# Antibody variants against Mu-like prophage FluMu protein gp41

The target is Mu-like prophage FluMu protein gp41: MIQTEFEFTLPKGYLDSEGNLHRQGVMRLSRAIDEIAPLRDPRVKSNPAYATVIILSRVITRLGALEQVTPLAIENLFAVDLNYLQTFYRQINELENQGNPDSETLSPPALPGPSY

The starting antibody Fv, numbered sequentially along each chain: VH: EVQLVESGGGLVQPGGSLRLSCAASGFQFSFFSMNWVRQAPGKGLEWVGEIKGKKDSYTTHYAESVKGRFTISRDDSKNSLYLQMNSLKTEDTAVYYCAREVEVDNYKGETIRFFDPWGQGTTVTVSS VL: DIVMTQTPLSLSVTPGQPASISCKSSQSFLDKKDNARFNWVLQKPGQSPQRLIKEVSKRSSGVPDRFSGSGSGTDFTLKISRVEAEDVGVYYCMQLLSLPTFGQGTKLEIK

Folding the sequences together gives this model.
């Protein structure tokens, strides 16, 4: 059975308006529609980089105690967390594309230390 | 919208049994510990027990006043929390609330714990 | 079990006047990590309980800044700088160091 959901822990975490830091979440494997559907969004048309925000909001199925992982929540991540999620996204979807998962310890690559 | 709705309250005789339900919506139920809290008429809040989420293997804990008589269970496929109450006593008369426990960090890395949300409550009356 | 003891149990306040509620714990909150597990809960008339303050002093969304919490060790305080009619209800302190326990509650009324 192919693993389709992967747990992650954000380096810093999503800080909500009450000071709660949401670090632990789940990302599912991406499907073609997850990369296609965002292109219809007016915000992507005016800024193609916004596609990443929408893609992540679609494939992250849980982040801490958030009711919903919205594009706005992704916009409000610390930059190191956004970079981490982009790397994590690529890693889990590359393993699926290879068709032969070889690691039980799937995790994103180590980022440079936060002092940078 | 995060919601909790209790049901199943009613009138029961001492020694009887009753099963309460709490329907959850608007959040990923399986990832959260759930709690029962009761409030006797004119009295304060009393914690009844908890059931942990999937990550902590659904372990349960109970207040001494209900241990051995009450059983907490959950069905994550139905987003439902249950309280089976057996050998009921008149002092079990109360409004019963379910509450979601949130356990996250703060910015300083300290683990914070609080209940949010609370349900509306369901009334249990134990009398002859 | 950790016993939380509130004083006073009832409080009647003229609108616009301050109010103060004390909560004492039978077990000391030894450091800042323990303080993160201390809460205040409010139950307005005819309503279910709701979160008021977490981490000793952090107000929930929508809670006015006239509410403030403080304390450490065994002694915690909730203060309302200017009581308004909407503040009526029963206030509970709550610990989550171990199995949850509540104070007895302090009923706040308007004179």
């Amino acid at each position: 059975m192919i693993q389709t959901e992967f747990e992650f822990t954000l380096p810093k975490g999503y800080l909500d308006s009450e000071g709660n830091l949401h670090r632990q979440g789940v990302m599912r494997l991406s499907r073609a529609i997850d990369e296609i559907a965002p292109l219809r969004d007016p915000r992507v048309k005016s800024n193609p980089a916004y596609a990443t925000v929408i893609i992540l909001s679609r494939v992250i199925t849980r982040l801490g105690a958030l009711e919903q992982v919205t594009p706005l929540a992704i916009e409000n991540l610390f930059a190191v967390d956004l970079n981490y999620l982009q790397t994590f996204y690529r890693q889990i979807n590359e393993l699926e594309n290879q068709g032969n998962p070889d690691s039980e310890t799937l995790s994103p690559p180590a980022l440079p230390g936060p002092s940078y | 919208e995060v919601q909790l709705v209790e049901s199943g309250g009613g009138l029961v005789q001492p020694g009887g049994s009753l099963r309460l339900s709490c329907a959850a919506s608007g959040f990923q139920f399986s990832f959260f510990s759930m709690n029962w809290v009761r409030q006797a008429p004119g009295k304060g809040l009393e914690w009844v027990g908890e059931i942990k989420g999937k990550k902590d293997s659904y372990t349960t804990h109970y207040a001494e006043s209900v241990k051995g008589r009450f059983t907490i269970s959950r069905d994550d496929s139905k987003n439902s929390l249950y309280l089976q109450m057996n050998s009921l006593k008149t002092e079990d008369t109360a409004v019963y609330y379910c509450a979601r426990e949130v356990e996250v960090d703060n910015y300083k890395g300290e683990t914070i714990r609080f209940f949010d949300p609370w349900g509306q409550g369901t009334t249990v009356t134990v009398s002859s | 079990d950790i016993v939380m003891t509130q004083t006073p149990l009832s409080l009647s306040v003229t609108p616009g006047q301050p109010a103060s509620i004390s909560c004492k714990s039978s077990q000391s909150f030894l450091d800042k990590k323990d303080n993160a597990r201390f809460n205040w809960v409010l139950q307005k008339p005819g309503q279910s309980p709701q979160r008021l303050i977490k981490e000793v002093s952090k107000r929930s969304s929508g809670v006015p800044d006239r509410f403030s919490g403080s304390g450490s060790g065994t002694d915690f305080t909730l203060k309302i700088s200017r009581v308004e009619a909407e503040d009526v209800g029963v206030y509970y302190c709550m610990q989550l160091l171990s199995l949850p326990t509540f104070g007895q509650g302090t009923k706040l009324e308007i004179k």

All structures and changes in binding described here are computed predictions, not measurements.

## The area around target N20

Problem: Heavy-chain F114, in CDR-H3, rests against target N20. What does the replacement F114G do?

Solution: It is predicted to weaken binding, so the parent sequence, meaning the best design so far, stays. The variant has no reliable model, but glycine probably leaves a gap where the ring meets N20.

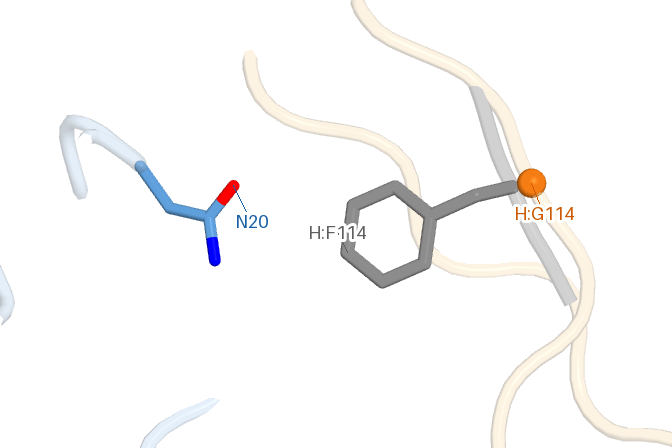
Heavy-chain F114G is overlaid on the parent's pose, with the old side chain gray, the new residue orange and target N20 blue. Dashes in these pictures mark polar contacts in a single prediction; only those that persist from model to model count as bonds in the text.

Problem: Heavy-chain I112 and F114 lie against target N20. Light-chain K54 touches target E18 and hydrogen-bonds to its backbone and to N20. How do heavy-chain I112L and F114W fare together with light-chain K54R?

Solution: The variant is inferior by the score and is dropped. Its contacts are uncertain. Each replacement keeps its chemical class, which suggests that shape matters here, though none can be blamed individually.

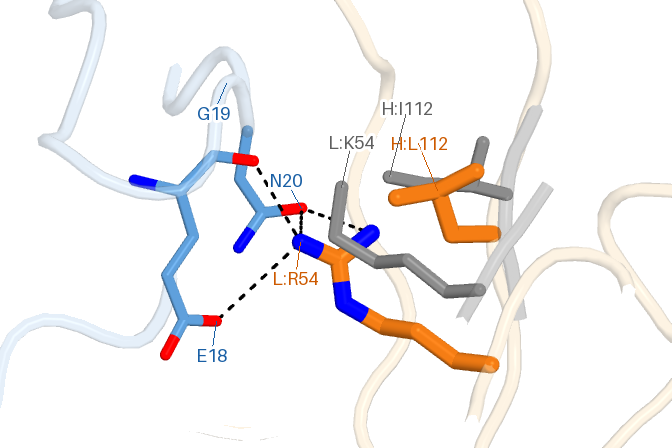
Light-chain K54R and heavy-chain I112L appear with target E18, G19 and N20.

## CDR-H1, CDR-H3 and CDR-L2

Problem: Heavy-chain Q28, in CDR-H1, hydrogen-bonds to the backbone of target T61 and leans on R62. What follows from Q28E?

Solution: Predicted binding is about the same, and the parent sequence stands. Glutamate could in principle pair with R62, but no dependable structure shows whether it does.

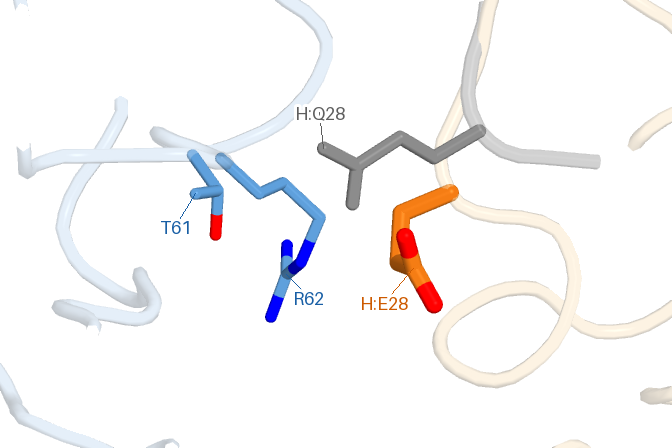
Heavy-chain Q28E is shown beside target T61 and R62.

Problem: In CDR-H3, heavy-chain V104 sits against target N20, while N106 grazes target G19 and L21. Light-chain S61, in CDR-L2, touches target E18 and hydrogen-bonds to it through backbone and side chain. What happens with heavy-chain V104I and N106S plus light-chain S61G?

Solution: Together they are predicted to weaken binding and are not kept. Losing the serine hydroxyl at E18 is a plausible cause, but the pose is unreliable and the replacements cannot be separated.

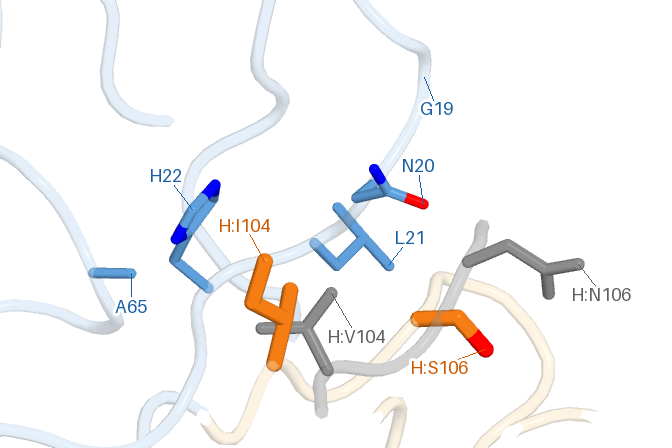
Heavy-chain V104I and N106S appear with target G19, N20, L21, H22 and A65.

Problem: Heavy-chain Y107, in CDR-H3, only brushes target L15, G19, L21 and F78. How does Y107P compare?

Solution: It is superior by the score and enters the parent sequence. The proline settles against target L15. Its compact nonpolar ring suits a leucine neighbour, and its restricted backbone may also steady the loop.

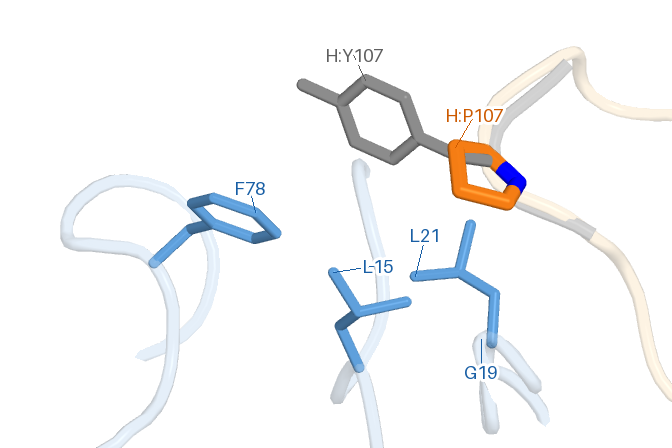
Heavy-chain Y107P is drawn with target L15, G19, L21 and F78.

Problem: Heavy-chain Q28 still bonds to the backbone of target T61 and touches R62. What does a positive charge, Q28K, do there?

Solution: The variant is about level by the score and is not adopted. Lysine only skims T61 and R62, and the hydrogen bond from heavy-chain K55 to target Q24 disappears. Since either charge is tolerated, position 28 probably contributes little.

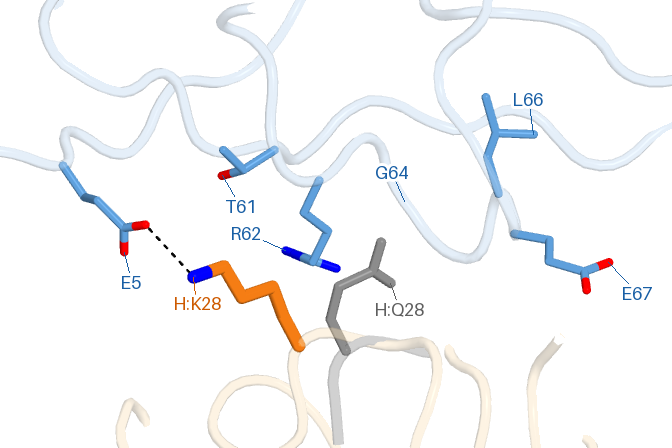
Heavy-chain Q28K is shown with target residues including T61, R62 and E67.

Problem: The ring of heavy-chain F114 contacts target N20. What is the effect of a small polar amide, F114N?

Solution: It is predicted to weaken binding greatly and is discarded. No trustworthy pose emerges. Taken with the glycine result, this suggests a need for phenylalanine's nonpolar bulk, either to meet N20 or to support CDR-H3.

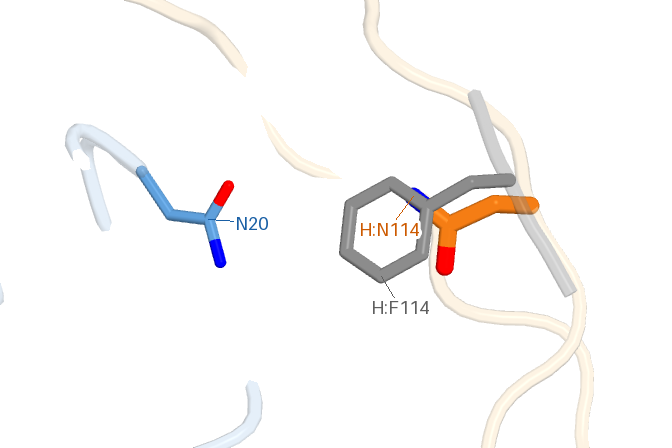
Heavy-chain F114N appears next to target N20.

## CDR-H3 along target N20 to H22

Problem: Heavy-chain V104 presents a small nonpolar side chain to target N20. How does V104Q fare?

Solution: This variant is far inferior by the score, and valine stays. Its contacts cannot be assigned with confidence. One possibility is that the amide gives up water without finding hydrogen-bond partners in return.

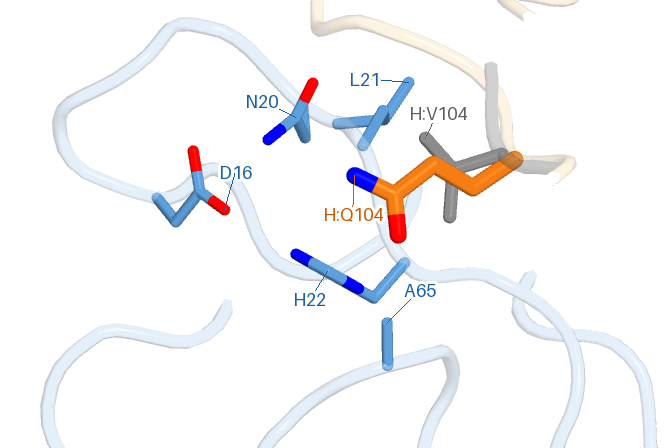
Heavy-chain V104Q is overlaid on the parent's pose among target D16, N20, L21, H22 and A65.

Problem: With valine still against target N20, what does heavy-chain V104L do?

Solution: It is predicted to strengthen binding and joins Y107P in the parent sequence. Leucine keeps the N20 contact and also reaches target H22, G64 and A65. Elsewhere, heavy-chain K55 loses its bond to target Q24, and heavy-chain D105 and P107 stop packing against target L21 and L15, respectively. The longer nonpolar side chain seems to fill the site well enough to outweigh these losses.

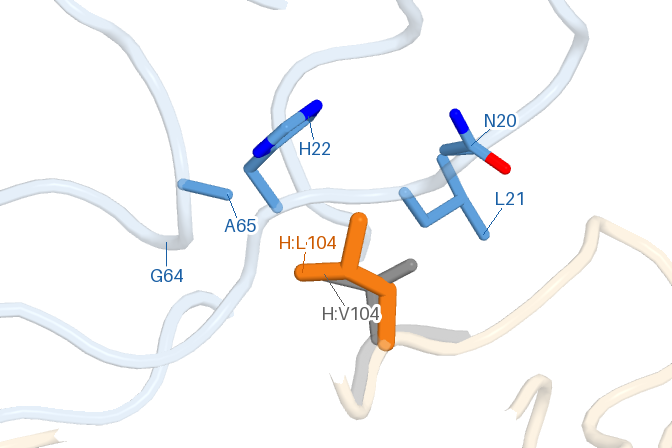
Heavy-chain V104L is drawn with target N20, L21, H22, G64 and A65.

## The charged target residues E67, E18 and R23

Problem: Heavy-chain G26, in CDR-H1, makes only glancing contact with target E67. What comes of G26R?

Solution: Predicted binding is essentially unchanged, so the parent sequence keeps glycine. Despite its opposite charge, the arginine hardly engages E67 in this model.

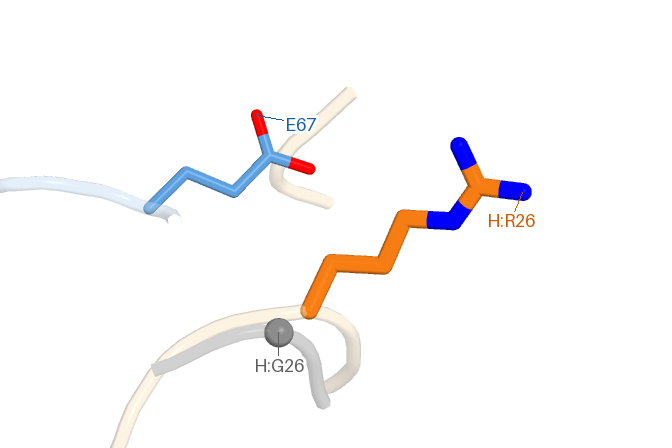
Heavy-chain G26R is shown near target E67.

Problem: Light-chain K54, in the framework, hydrogen-bonds to target N20 and the backbone of E18. Light-chain S60, in CDR-L2, grazes E18, as heavy-chain G26 does target E67. How does heavy-chain G26R perform with light-chain K54Y and S60A?

Solution: The combination is superior by the score and becomes the parent sequence. Y54 lies against E18 and N20 and hydrogen-bonds to both, R26 now forms a salt bridge with E67, and A60 remains peripheral. Light-chain K58 gains hydrogen bonds to N20 and the E18 backbone, and the backbone of heavy-chain V2 bonds to E67. Meanwhile heavy-chain L104 loses its packing with target G64 and A65, and heavy-chain I112 with N20. Tyrosine, offering both a ring and a hydroxyl, is a plausible contributor given that G26R alone is neutral, but no variant isolates it.

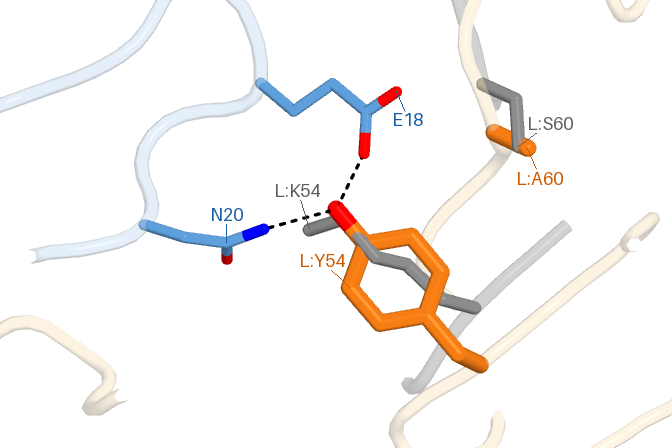
Light-chain K54Y and S60A appear with target E18 and N20.

Problem: Heavy-chain D105, in CDR-H3, lies against target R23, forms a salt bridge with it, and hydrogen-bonds backbone to backbone with target L21. What does D105R do?

Solution: It is predicted to weaken binding sharply, and aspartate stays. The backbone bond survives, but the salt bridge gives way to a positive charge close to R23. Trading attraction for repulsion is the likely cause.

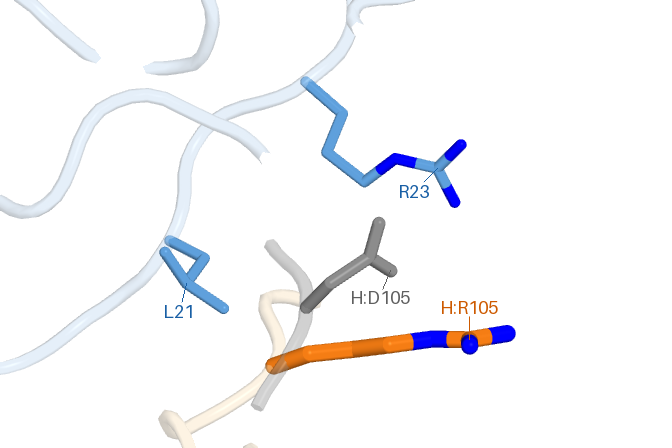
Heavy-chain D105R is drawn with target L21 and R23.

## The flanks at target R62, E67 and E18

Problem: Heavy-chain F31, in CDR-H1, rests on target R62, and heavy-chain I112 now just brushes target N20. Light-chain S61 touches and hydrogen-bonds to target E18. What results from heavy-chain F31I and I112M with light-chain S61E?

Solution: The variant is far inferior by the score and is set aside. A glutamate beside E18 may be repelled, and losing the ring at R62 may add to the cost. Without a reliable model or separate tests, both remain guesses.

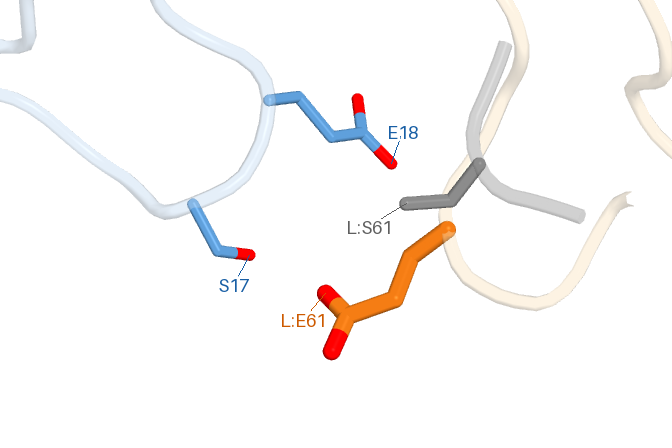
Light-chain S61E is shown with target S17 and E18.

Problem: Heavy-chain R26 forms a salt bridge with target E67. How does R26N compare?

Solution: It is roughly equal by the score, and the parent sequence retains arginine. Asparagine scarcely reaches E67, and the backbone bond from heavy-chain V2 to E67 is lost too. These contacts apparently add little, in keeping with the neutral result for G26R alone.

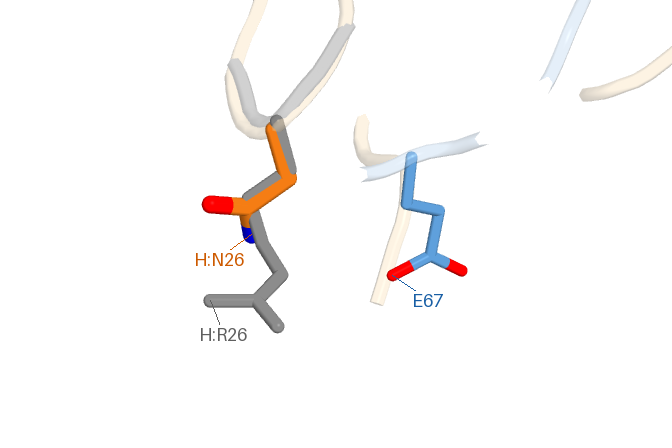
Heavy-chain R26N appears beside target E67.

Problem: Heavy-chain F31 lies on target R62. In CDR-L2, light-chain K58 hydrogen-bonds to target N20 and the E18 backbone, while light-chain S61 bonds to E18 through backbone and side chain. What happens with heavy-chain F31D plus light-chain K58T and S61M?

Solution: The set is predicted to weaken binding greatly and is not kept. D31 stays against R62 and adds a salt bridge, while heavy-chain F32 and I112 gain contact with R62 and N20, respectively. However, T58 makes no lasting contact. M61 touches target S17 and E18 and keeps the backbone bond, but lacks serine's side-chain bond. The lost light-chain hydrogen bonds may outweigh the gains, although removing the F31 ring could also matter.

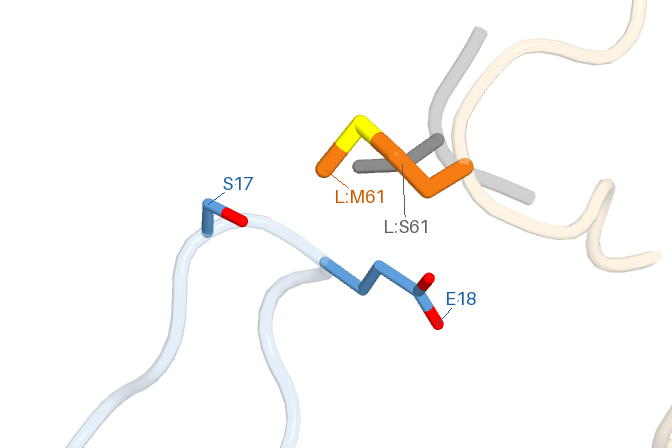
Light-chain S61M is drawn with target S17 and E18.

Problem: Heavy-chain F31 contacts target R62, heavy-chain L104 contacts target N20 and H22, and light-chain K58 bonds to target N20 and the E18 backbone. How do heavy-chain F31Q and L104E fare with light-chain K58R?

Solution: By the score they are far inferior, leaving the parent sequence unchanged. The pose is too uncertain to give contacts. A penalty for placing a charge at position 104 would fit the V104Q result, but the other replacements may share the blame.

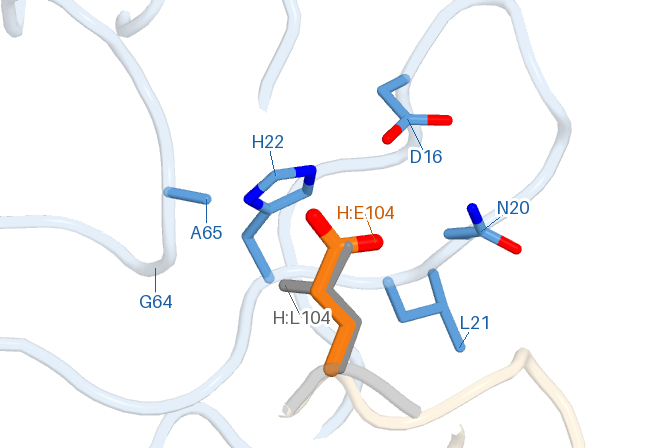
Heavy-chain L104E is overlaid on the parent's pose among target D16, N20, L21, H22, G64 and A65.

## The whole interface

The best design overall carries heavy-chain G26R, V104L and Y107P with light-chain K54Y and S60A. It is far superior to the start by the score, and its interface is modelled with moderate confidence.

Its sequence is: VH: EVQLVESGGGLVQPGGSLRLSCAASRFQFSFFSMNWVRQAPGKGLEWVGEIKGKKDSYTTHYAESVKGRFTISRDDSKNSLYLQMNSLKTEDTAVYYCAREVELDNPKGETIRFFDPWGQGTTVTVSS VL: DIVMTQTPLSLSVTPGQPASISCKSSQSFLDKKDNARFNWVLQKPGQSPQRLIYEVSKRASGVPDRFSGSGSGTDFTLKISRVEAEDVGVYYCMQLLSLPTFGQGTKLEIK

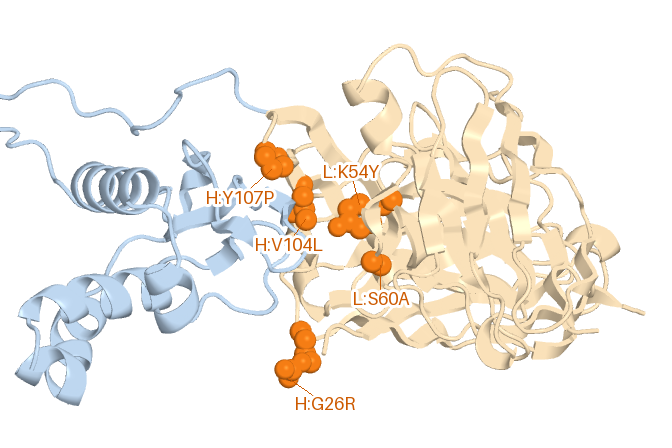
The final complex shows the target in pale blue and the antibody in pale orange, with side chains that differ from the start as orange spheres.

The predictions favor a binder centred on the target stretch from E18 to R23. In the heavy chain, they favor leucine at 104 against target N20 and H22, an acidic residue at 105 facing target R23, and proline at 107. They also favor phenylalanine at 114, perhaps as support for the loop. In the light chain, the preferred arrangement has R51 pairing with target E18 while Y54, K58 and S61 supply hydrogen bonds around E18 and N20. That evidence is less direct, because R51 is never varied and the others change only in combinations.

On the flank, heavy-chain F31 against target R62 seems worth keeping, though it is never tested alone, whereas heavy-chain positions 26 and 28 tolerate every residue tried. The predictions disfavor a polar side chain at heavy-chain 104, a positive charge at 105, and glycine or asparagine at 114. More tentatively, they disfavor giving up the light-chain hydrogen bonds to target E18 and N20.